Interviewer: This site, on a secreted protein, sets a greasy patch of tryptophan, isoleucine and cysteines beside a polar loop of aspartates and asparagines. How can an antibody Fv suit both?

The target: MKTHLAAAVGSAALTAGALLGAPAAGAQTAAYPTTPFDVTYGASYVRGTLTWYNRSVGVDATLRAVGCRRAWFGAYGASGNQLGAVSTSPKCDTTYKFKVPIPADAPGGAAYVIVCLDDGNANPLKCGRYNRP

The starting design: VH: EVQLQESGPSLVKPSQTLSLTCSVTGDSITSRNWNWIRKFPGNKLEYMGYISYSGDTSYNPSLESRISITRDTSKNQYYLQLNSVTTEDTATYFCARIGYYTPSIYWGQGTTLTVSS VL: QAVVTQESALTTSPGETVTLTCRSSTGAVTIDHFTNWVQEKPDHLFTGLIGGFGQRIPGVPARFSGSLIGDKAALTITGAQTEDEAIYFCALLYETLLVFGGGTKLTVL

In silico complex, binder last:
């Protein structure tokens, strides 16, 4: 299956079928630091919480799409190398709640995450950078 | 390895339509956004527009009345059409794949097109 | 349309650190401009260097780095080499429109 959104901006998007589940309930997510995020472009937004696990970053968020929009997430090491990425499929004129892990399987995990709201064709409209606390 | 190759005429007369082909190997044109860029004499680069993996297009506003980008997914090719050309459209034309999220930039070798009587 | 401005020419020597800059007419360059850096060598050989989040494109030597410095985007070559003599373009994204700078001719003596 081709990744329809990875082609638009150089393969940042992951296939929907490749996503790992959230850490098990016994992973004590309350012990891991969290970061709120809000990326807003006009009436569209993606808002939620990042949870900084050792080898992934958990996303618990809401995408409000006015027009067609997509949320994209990239995790980066301290040297700025991309560790992993994940995105929603395009959503149009809707509100979509989701939970998804960003892969970050490297020693020390992600140092920061970039969150983008795009036009549904992987053309970014607005982004934010969020550092691990 | 992803490769992009431009082809088309090297000379077009004023008022005619410029038509170029980009042949893509090593990737499917339905999995990426595909761009046209031109370089004028004097080293000025101008972004012309793209066709998305889904077939949507976006054009530089300065060209919007004259430009069309299309594709043929069965040939893994995409195309540039520029209507009503003038001598100011003389340039080297490049096709390119540009990735924003996972950075990748692949440029064709370019094809020089002269608009002259 | 926005105007993107680069130094027209810079000269450096092998082993020196040199920084090329990229300015937007609309204000400070931010992450939303997705600054890209490309190198041009003869004849029309374009090679991508830095992607929109300052990330080095795979296979690009580690001496190339991208950053935002003050209100500009910057390409830094740490320990320039003679093969780095080239023209360097930045491109800034304004929504769906890429706008290129005029290019910087880097001479390495």
């Amino acid at each position: 299956m081709k990744t329809h959104l990875a082609a638009a901006v150089g393969s940042a998007a992951l296939t929907a079928g490749a996503l790992l589940g959230a850490p098990a309930a016994g992973a004590q997510t309350a012990a891991y630091p969290t970061t709120p995020f809000d990326v807003t472009y006009g009436a569209s937004y993606v808002r939620g919480t990042l949870t900084w696990y050792n080898r992934s970053v958990g996303v618990d968020a809401t995408l409000r799409a006015v027009g067609c929009r997509r949320a994209w997430f990239g995790a980066y090491g301290a040297s700025g190398n991309q560790l992993g990425a994940v995105s929603t499929s395009p959503k149009c004129d809707t509100t979509y709640k989701f939970k998804v892990p960003i892969p970050a399987d490297a020693p020390g995990g992600a140092a920061y995450v970039i969150v983008c709201l795009d036009d549904g064709n992987a053309n970014p409209l607005k982004c934010g950078r969020y550092n691990r606390p | 390895e992803v490769q992009l190759q431009e082809s088309g005429p090297s000379l077009v007369k004023p008022s005619q339509t410029l038509s170029l082909t980009c042949s893509v190997t090593g990737d499917s044109i339905t999995s990426r956004n595909w761009n046209w860029i031109r370089k004028f004499p004097g080293n000025k680069l101008e972004y012309m527009g793209y066709i998305s993996y889904s077939g949507d297009t976006s054009y530089n506003p300065s060209l919007e009345s004259r430009i069309s980008i299309t594709r043929d997914t069965s040939k893994n090719q995409y195309y540039l059409q520029l209507n009503s050309v003038t001598t100011e459209d003389t340039a080297t034309y490049f096709c390119a794949r540009i990735g924003y999220y996972t950075p990748s930039i692949y440029w064709g070798q370019g094809t020089t097109l002269t608009v002259s009587s | 349309q926005a105007v993107v401005t680069q130094e027209s020419a810079l000269t450096t020597s092998p082993g020196e650190t040199v920084t090329l800059t990229c300015r937007s007419s609309t204000g400070a360059v931010t992450i939303d401009h997705f600054t890209n850096w490309v190198q041009e060598k003869p004849d029309h050989l374009f090679t991508g260097l830095i992607g929109g989040f300052g990330q080095r494109i795979p296979g690009v030597p580690a001496r190339f780095s991208g950053s935002l410095i003050g209100d500009k985007a910057a390409l830094t070559i740490t320990g320039a080499q003679t093969e780095d003599e080239a023209i360097y373009f930045c491109a800034l994204l304004y929504e769906t429109l890429l706008v290129f700078g005029g290019g910087t001719k880097l001479t390495v003596l």

Designer: It needs nonpolar packing alongside well-aimed hydrogen bonds. All structures and binding effects here are computed estimates awaiting experimental confirmation. Numbering is sequential along each chain.

Interviewer: For round one, should we expect heavy p.Gly99Asn and p.Tyr100Glu to improve binding?

Designer: No, expect a large decline, with no reliable pose. In CDR-H3, Gly99 makes no steady contact, but Tyr100 rests on target Pro124, and glutamate probably replaces that ring poorly.

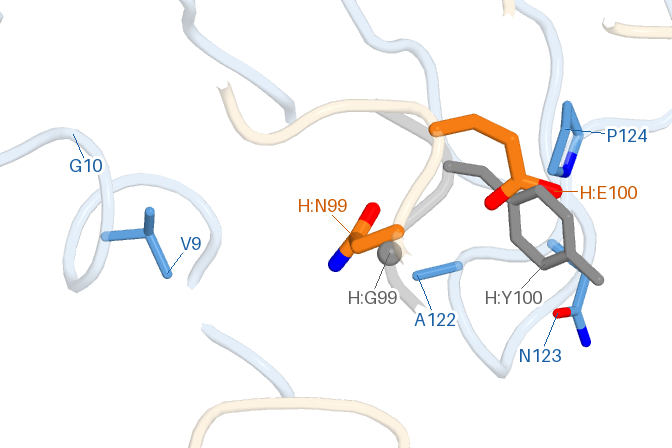
Heavy p.Tyr100Glu and p.Gly99Asn near target Asn123 and Pro124, with old side chains gray, new ones orange and target residues blue. The close-ups each come from a single predicted structure, whose polar contacts are dashed; the description keeps to bonds found in a majority of the models.

Interviewer: Are heavy p.Ser31Asp and p.Ser52Asp deleterious?

Designer: Yes, strongly, in the prediction. Ser52 in CDR-H2 lies against target Asn121, and aspartate loses that contact. The binder shifts: Asp31 reaches target His4, while heavy Asn33 and Tyr50 lose their hydrogen bonds to the polar loop.

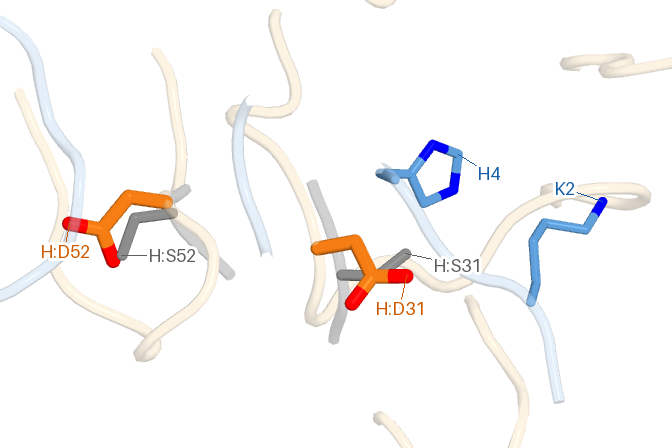
Heavy p.Ser31Asp and p.Ser52Asp near target Lys2 and His4, the old binder overlaid on the new pose.

Interviewer: Do heavy p.Arg32Asn, p.Asn33Thr and p.Tyr53Phe make a better or worse binder?

Designer: A much worse one is predicted, without a dependable pose. Asn33 and Tyr53 hydrogen-bond to the target backbone at Asn121 and Gly120, respectively. Shortening one and removing the other's hydroxyl may break both bonds.

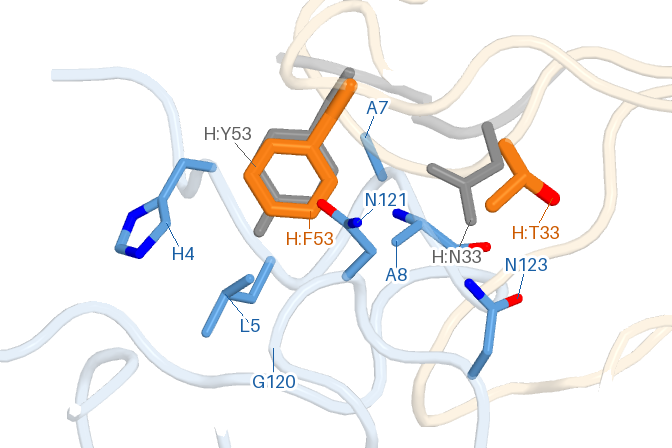
Heavy p.Tyr53Phe and p.Asn33Thr overlaid on the earlier pose, near target Gly120, Asn121 and Asn123.

Interviewer: Would heavy p.Ser31Arg, p.Tyr50Trp and p.Ser104Ala be worth keeping?

Designer: No, predicted binding falls sharply. Of these positions, only Tyr50 holds the target, packing and hydrogen-bonding at Asn123. Tryptophan does neither, perhaps through its bulk, and the shifted pose loses contacts with target Gly120 and Asn121.

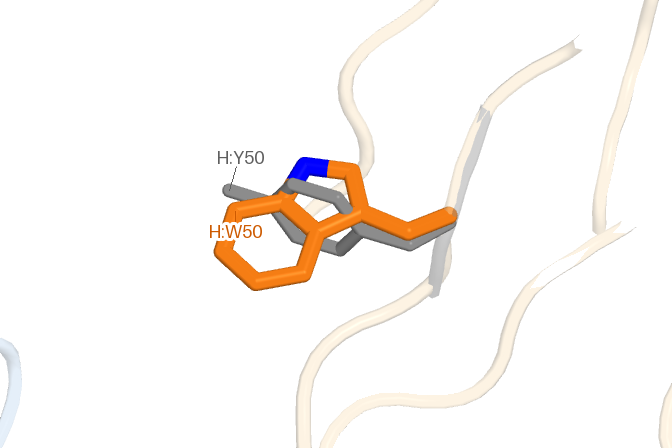
Heavy p.Tyr50Trp, the old binder overlaid on the new pose, with no target residue close enough to draw.

Interviewer: Good or bad for binding: heavy p.Arg32Trp and p.Asn33Phe?

Designer: Very bad, as modelled, and the pose is uncertain. Arg32 in CDR-H1 has no steady contact to lose, but phenylalanine cannot reproduce Asn33's hydrogen bond to target Asn121.

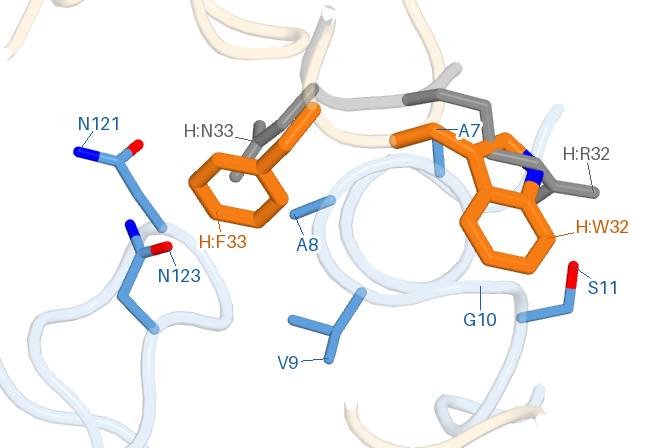
Heavy p.Asn33Phe and p.Arg32Trp overlaid on the earlier pose, near target Asn121 and Asn123.

Interviewer: Should we expect improvement from heavy p.Gly99Arg and p.Tyr101Asp?

Designer: No, expect a decline. Tyr101 covers target Trp72, Cys116 and Pro124 and hydrogen-bonds to Asp118. In a shifted pose, aspartate keeps only the Trp72 packing and brings a like charge near Asp118, probably repelling it. Arg99 finds no partner.

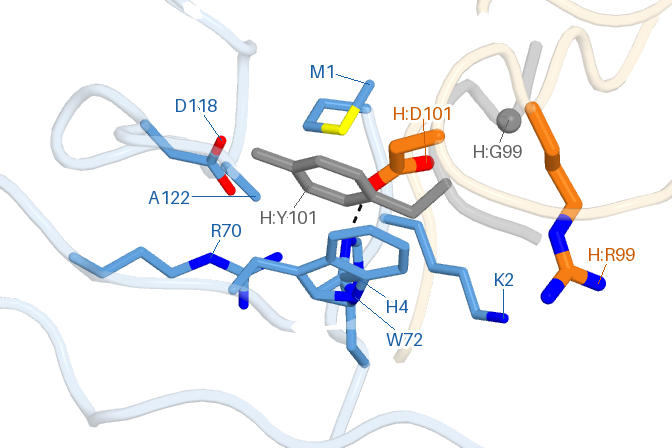
Heavy p.Tyr101Asp and p.Gly99Arg near target Arg70, Trp72 and Asp118.

Interviewer: Is heavy p.Tyr101Met with light p.Phe34Thr and p.Phe53Leu deleterious?

Designer: Yes, the predicted loss is large, and no trustworthy pose emerges. Three rings covering target Trp72, Ile114, Cys116, Pro124 and Cys127 go at once, so none can be blamed individually.

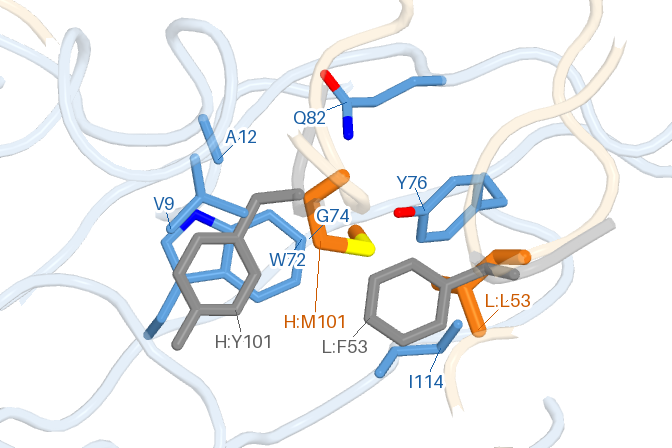
Heavy p.Tyr101Met and light p.Phe53Leu overlaid on the earlier pose, near target Trp72, Tyr76 and Ile114.

Interviewer: Better or worse with heavy p.Ser28Leu and p.Tyr101Trp, plus light p.Thr96Gln?

Designer: Far worse, by prediction, with the placement in doubt. Ser28 has no steady contact. Tryptophan lacks Tyr101's hydroxyl for target Asp118, and glutamine may crowd target Asp119 and Asn123, which Thr96 only grazes.

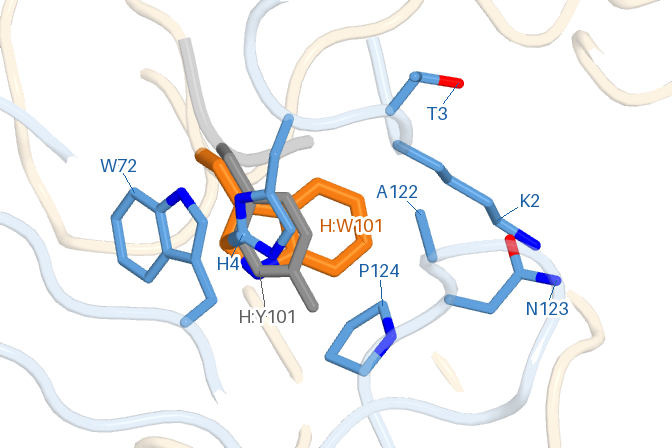
Heavy p.Tyr101Trp near target Trp72, Ala122 and Pro124.

Interviewer: Are heavy p.Ile105Gln with light p.Asp32Ser and p.Thr96Ser worth adopting?

Designer: Yes, predicted binding improves greatly, and this becomes the working design. Ser32 in CDR-L1 gives up a salt bridge to target Lys126 but keeps the packing there and the bond to Cys127's backbone. Ser96 in CDR-L3 packs against target Asn123 and hydrogen-bonds to Asp119, which heavy Tyr50 now also reaches. Gln105 makes no steady contact. Small serines may allow closer seating, though no mutation is isolated.

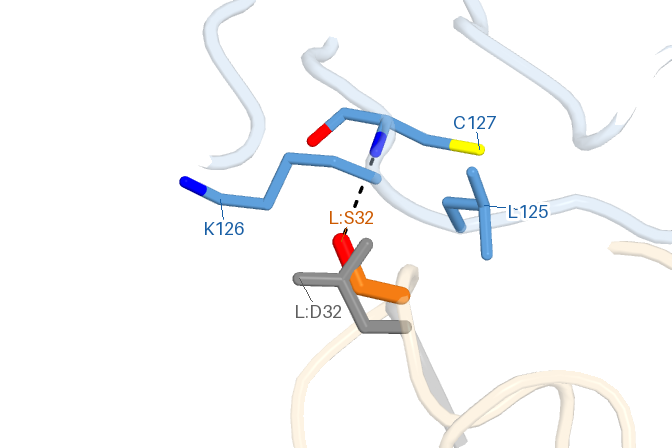
Light p.Asp32Ser beside target Leu125, Lys126 and Cys127.

Interviewer: Good or bad: heavy p.Ser31Arg and light p.Phe34Leu?

Designer: Good, as computed, so both join the working design. Leu34 keeps target Pro124 but loses Cys116 and Cys127, while light Ile31 moves toward target Ile114. Arg31 has no steady partner. These contacts do not explain the gain.

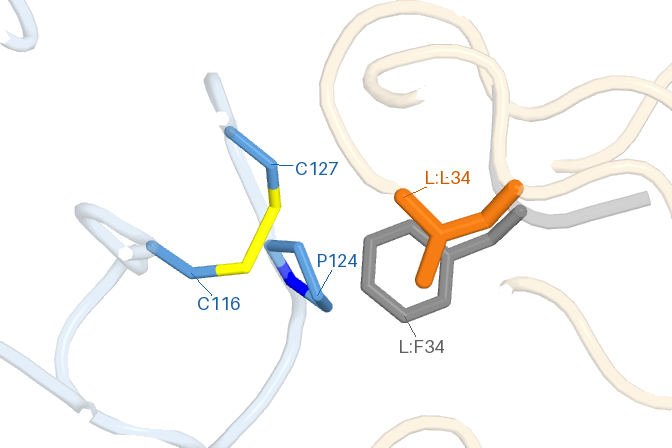
Light p.Phe34Leu near target Cys116, Pro124 and Cys127.

Interviewer: Should light p.Ile31Val, p.Ser32Arg and p.Ser96Phe help?

Designer: No, expect a steep decline and no convincing pose. Valine offers target Ile114 and Cys127 less surface, arginine could repel target Lys126, and phenylalanine may be too large beside target Asn123.

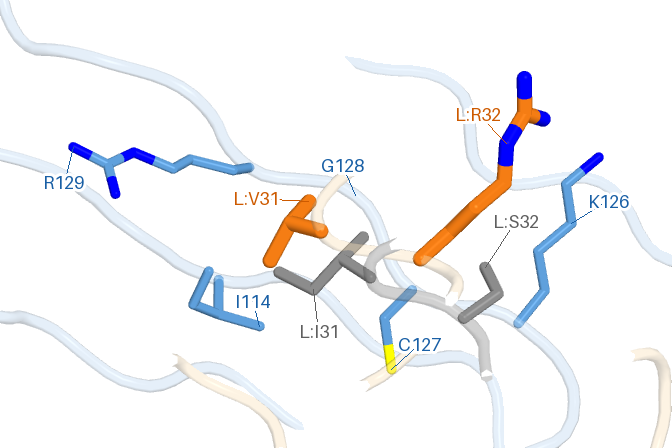
Light p.Ser32Arg and p.Ile31Val near target Ile114, Lys126 and Cys127.

Interviewer: Are heavy p.Tyr53Met with light p.Ile31Thr and p.Phe53Ile deleterious?

Designer: Yes, severely, in the model. Met53 still touches target Asn121 but loses the Gly120 hydrogen bond. Thr31 keeps the same partners with a more polar side chain. Ile53 in CDR-L2 gains target Tyr76 but leaves both cysteines, suggesting that the flat ring spans this patch better.

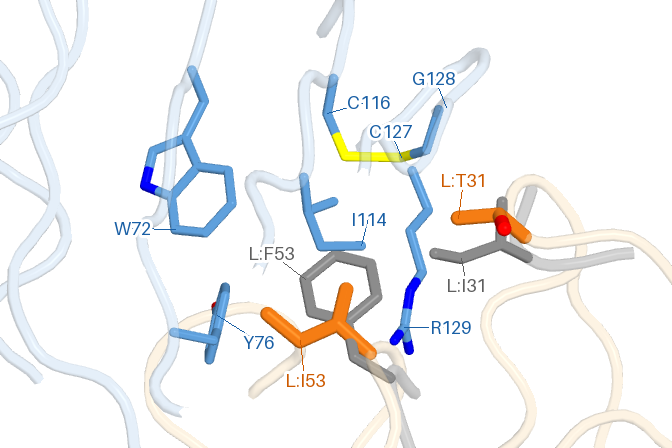
Light p.Phe53Ile and p.Ile31Thr near target Trp72, Ile114, Cys116 and Cys127.

Interviewer: Better or worse with heavy p.Tyr101Val and light p.Ser32Trp and p.Phe53Asp?

Designer: Much worse, the prediction says, with no credible pose. Both rings on target Trp72 disappear, a charge faces the greasy patch, and tryptophan may crowd target Lys126.

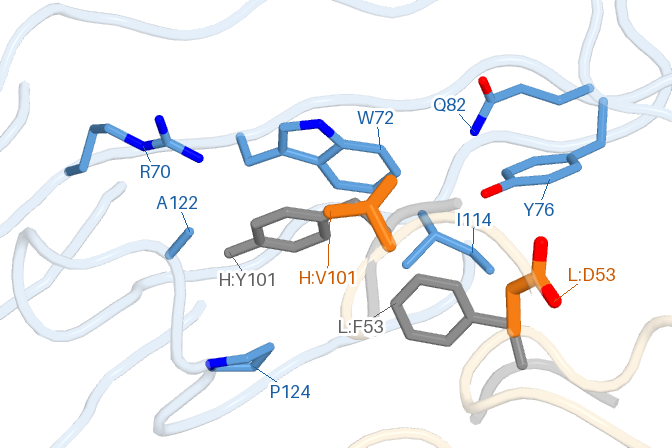
Heavy p.Tyr101Val and light p.Phe53Asp overlaid on the earlier pose, near target Trp72, Tyr76 and Ile114.

Interviewer: Would you keep heavy p.Tyr101Trp with light p.Leu93Phe and p.Ser96Asn?

Designer: No, modelled binding drops heavily. Trp101 preserves the packing but trades the hydrogen bond to target Asp118 for one to Ala122's backbone. Phe93 loses leucine's contact with target Pro124, and Asn96 only brushes the loop, so aromatic bulk alone seems insufficient.

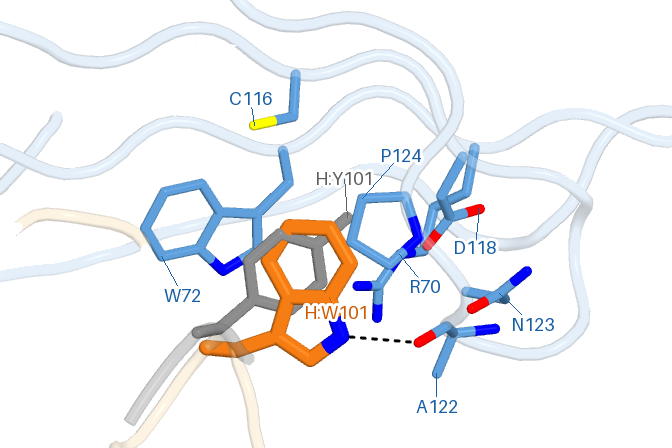
Heavy p.Tyr101Trp near target Trp72, Cys116, Asp118 and Ala122.

Interviewer: Good or bad: heavy p.Tyr100Phe with light p.Ser32Phe and p.Ile57Phe?

Designer: Very bad, by prediction. Phe100 still meets target Pro124, and Phe57 makes no steady contact. Phe32 packs on target Lys126 and Cys127 but loses the backbone hydrogen bond. The pose shifts, pulling heavy Tyr53 off the polar loop.

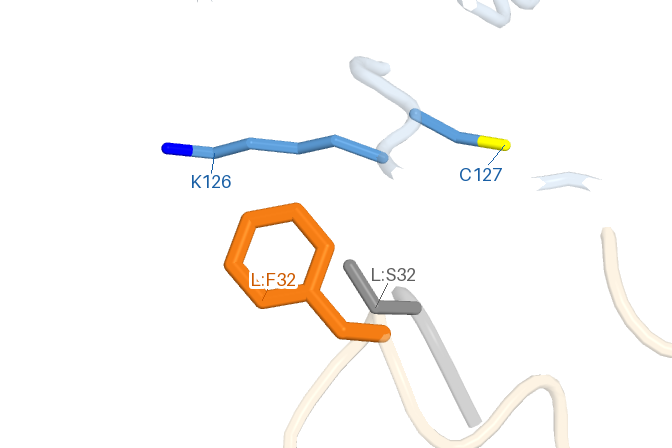
Light p.Ser32Phe near target Lys126 and Cys127, the old binder overlaid on the new pose.

Interviewer: Should we expect improvement from heavy p.Ser58Lys and p.Gly99Leu with light p.Glu95Asp?

Designer: Yes, improvement is expected, and all three are kept. In the working design, Glu95 scarcely reaches target Tyr41, whereas the shorter aspartate hydrogen-bonds to it. That may help, though Lys58 and Leu99, without steady contacts, could contribute indirectly.

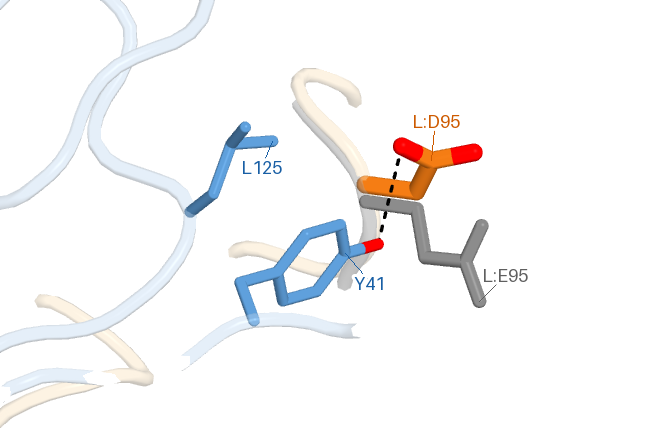
Light p.Glu95Asp near target Tyr41 and Leu125.

Interviewer: Which design comes out best?

Designer: This latest one, predicted to bind far better than the start, with a confidently modelled interface. It carries heavy p.Ser31Arg, p.Ser58Lys, p.Gly99Leu and p.Ile105Gln, and light p.Asp32Ser, p.Phe34Leu, p.Glu95Asp and p.Thr96Ser.

Its sequence: VH: EVQLQESGPSLVKPSQTLSLTCSVTGDSITRRNWNWIRKFPGNKLEYMGYISYSGDTKYNPSLESRISITRDTSKNQYYLQLNSVTTEDTATYFCARILYYTPSQYWGQGTTLTVSS VL: QAVVTQESALTTSPGETVTLTCRSSTGAVTISHLTNWVQEKPDHLFTGLIGGFGQRIPGVPARFSGSLIGDKAALTITGAQTEDEAIYFCALLYDSLLVFGGGTKLTVL

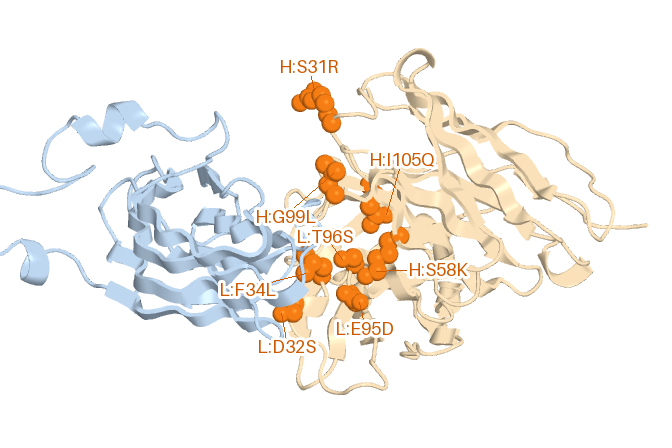
The whole final complex, target pale blue and binder pale orange, with side chains differing from the start as orange spheres.

Interviewer: What does this target want from a binder?

Designer: The predictions favor heavy Tyr101 and light Phe53 and Ile31 over the greasy patch, with the tyrosine's hydroxyl reaching target Asp118. Target Pro124 takes nonpolar contact from heavy Tyr100 and light Leu34 and Leu93. The loop from target Gly120 to Asn123 suits hydrogen-bonding side chains: heavy Asn33, Tyr50, Ser52, Tyr53, Ser54 and Asp56. Short polar residues are favored at light 32, 95 and 96.

Since the mutations come in groups, each preference is an inference. Still, the predictions argue against bulk at light 32 and 96, acids at heavy 101 or light 53, and stripping hydrogen-bonding groups from the residues that hold the polar loop.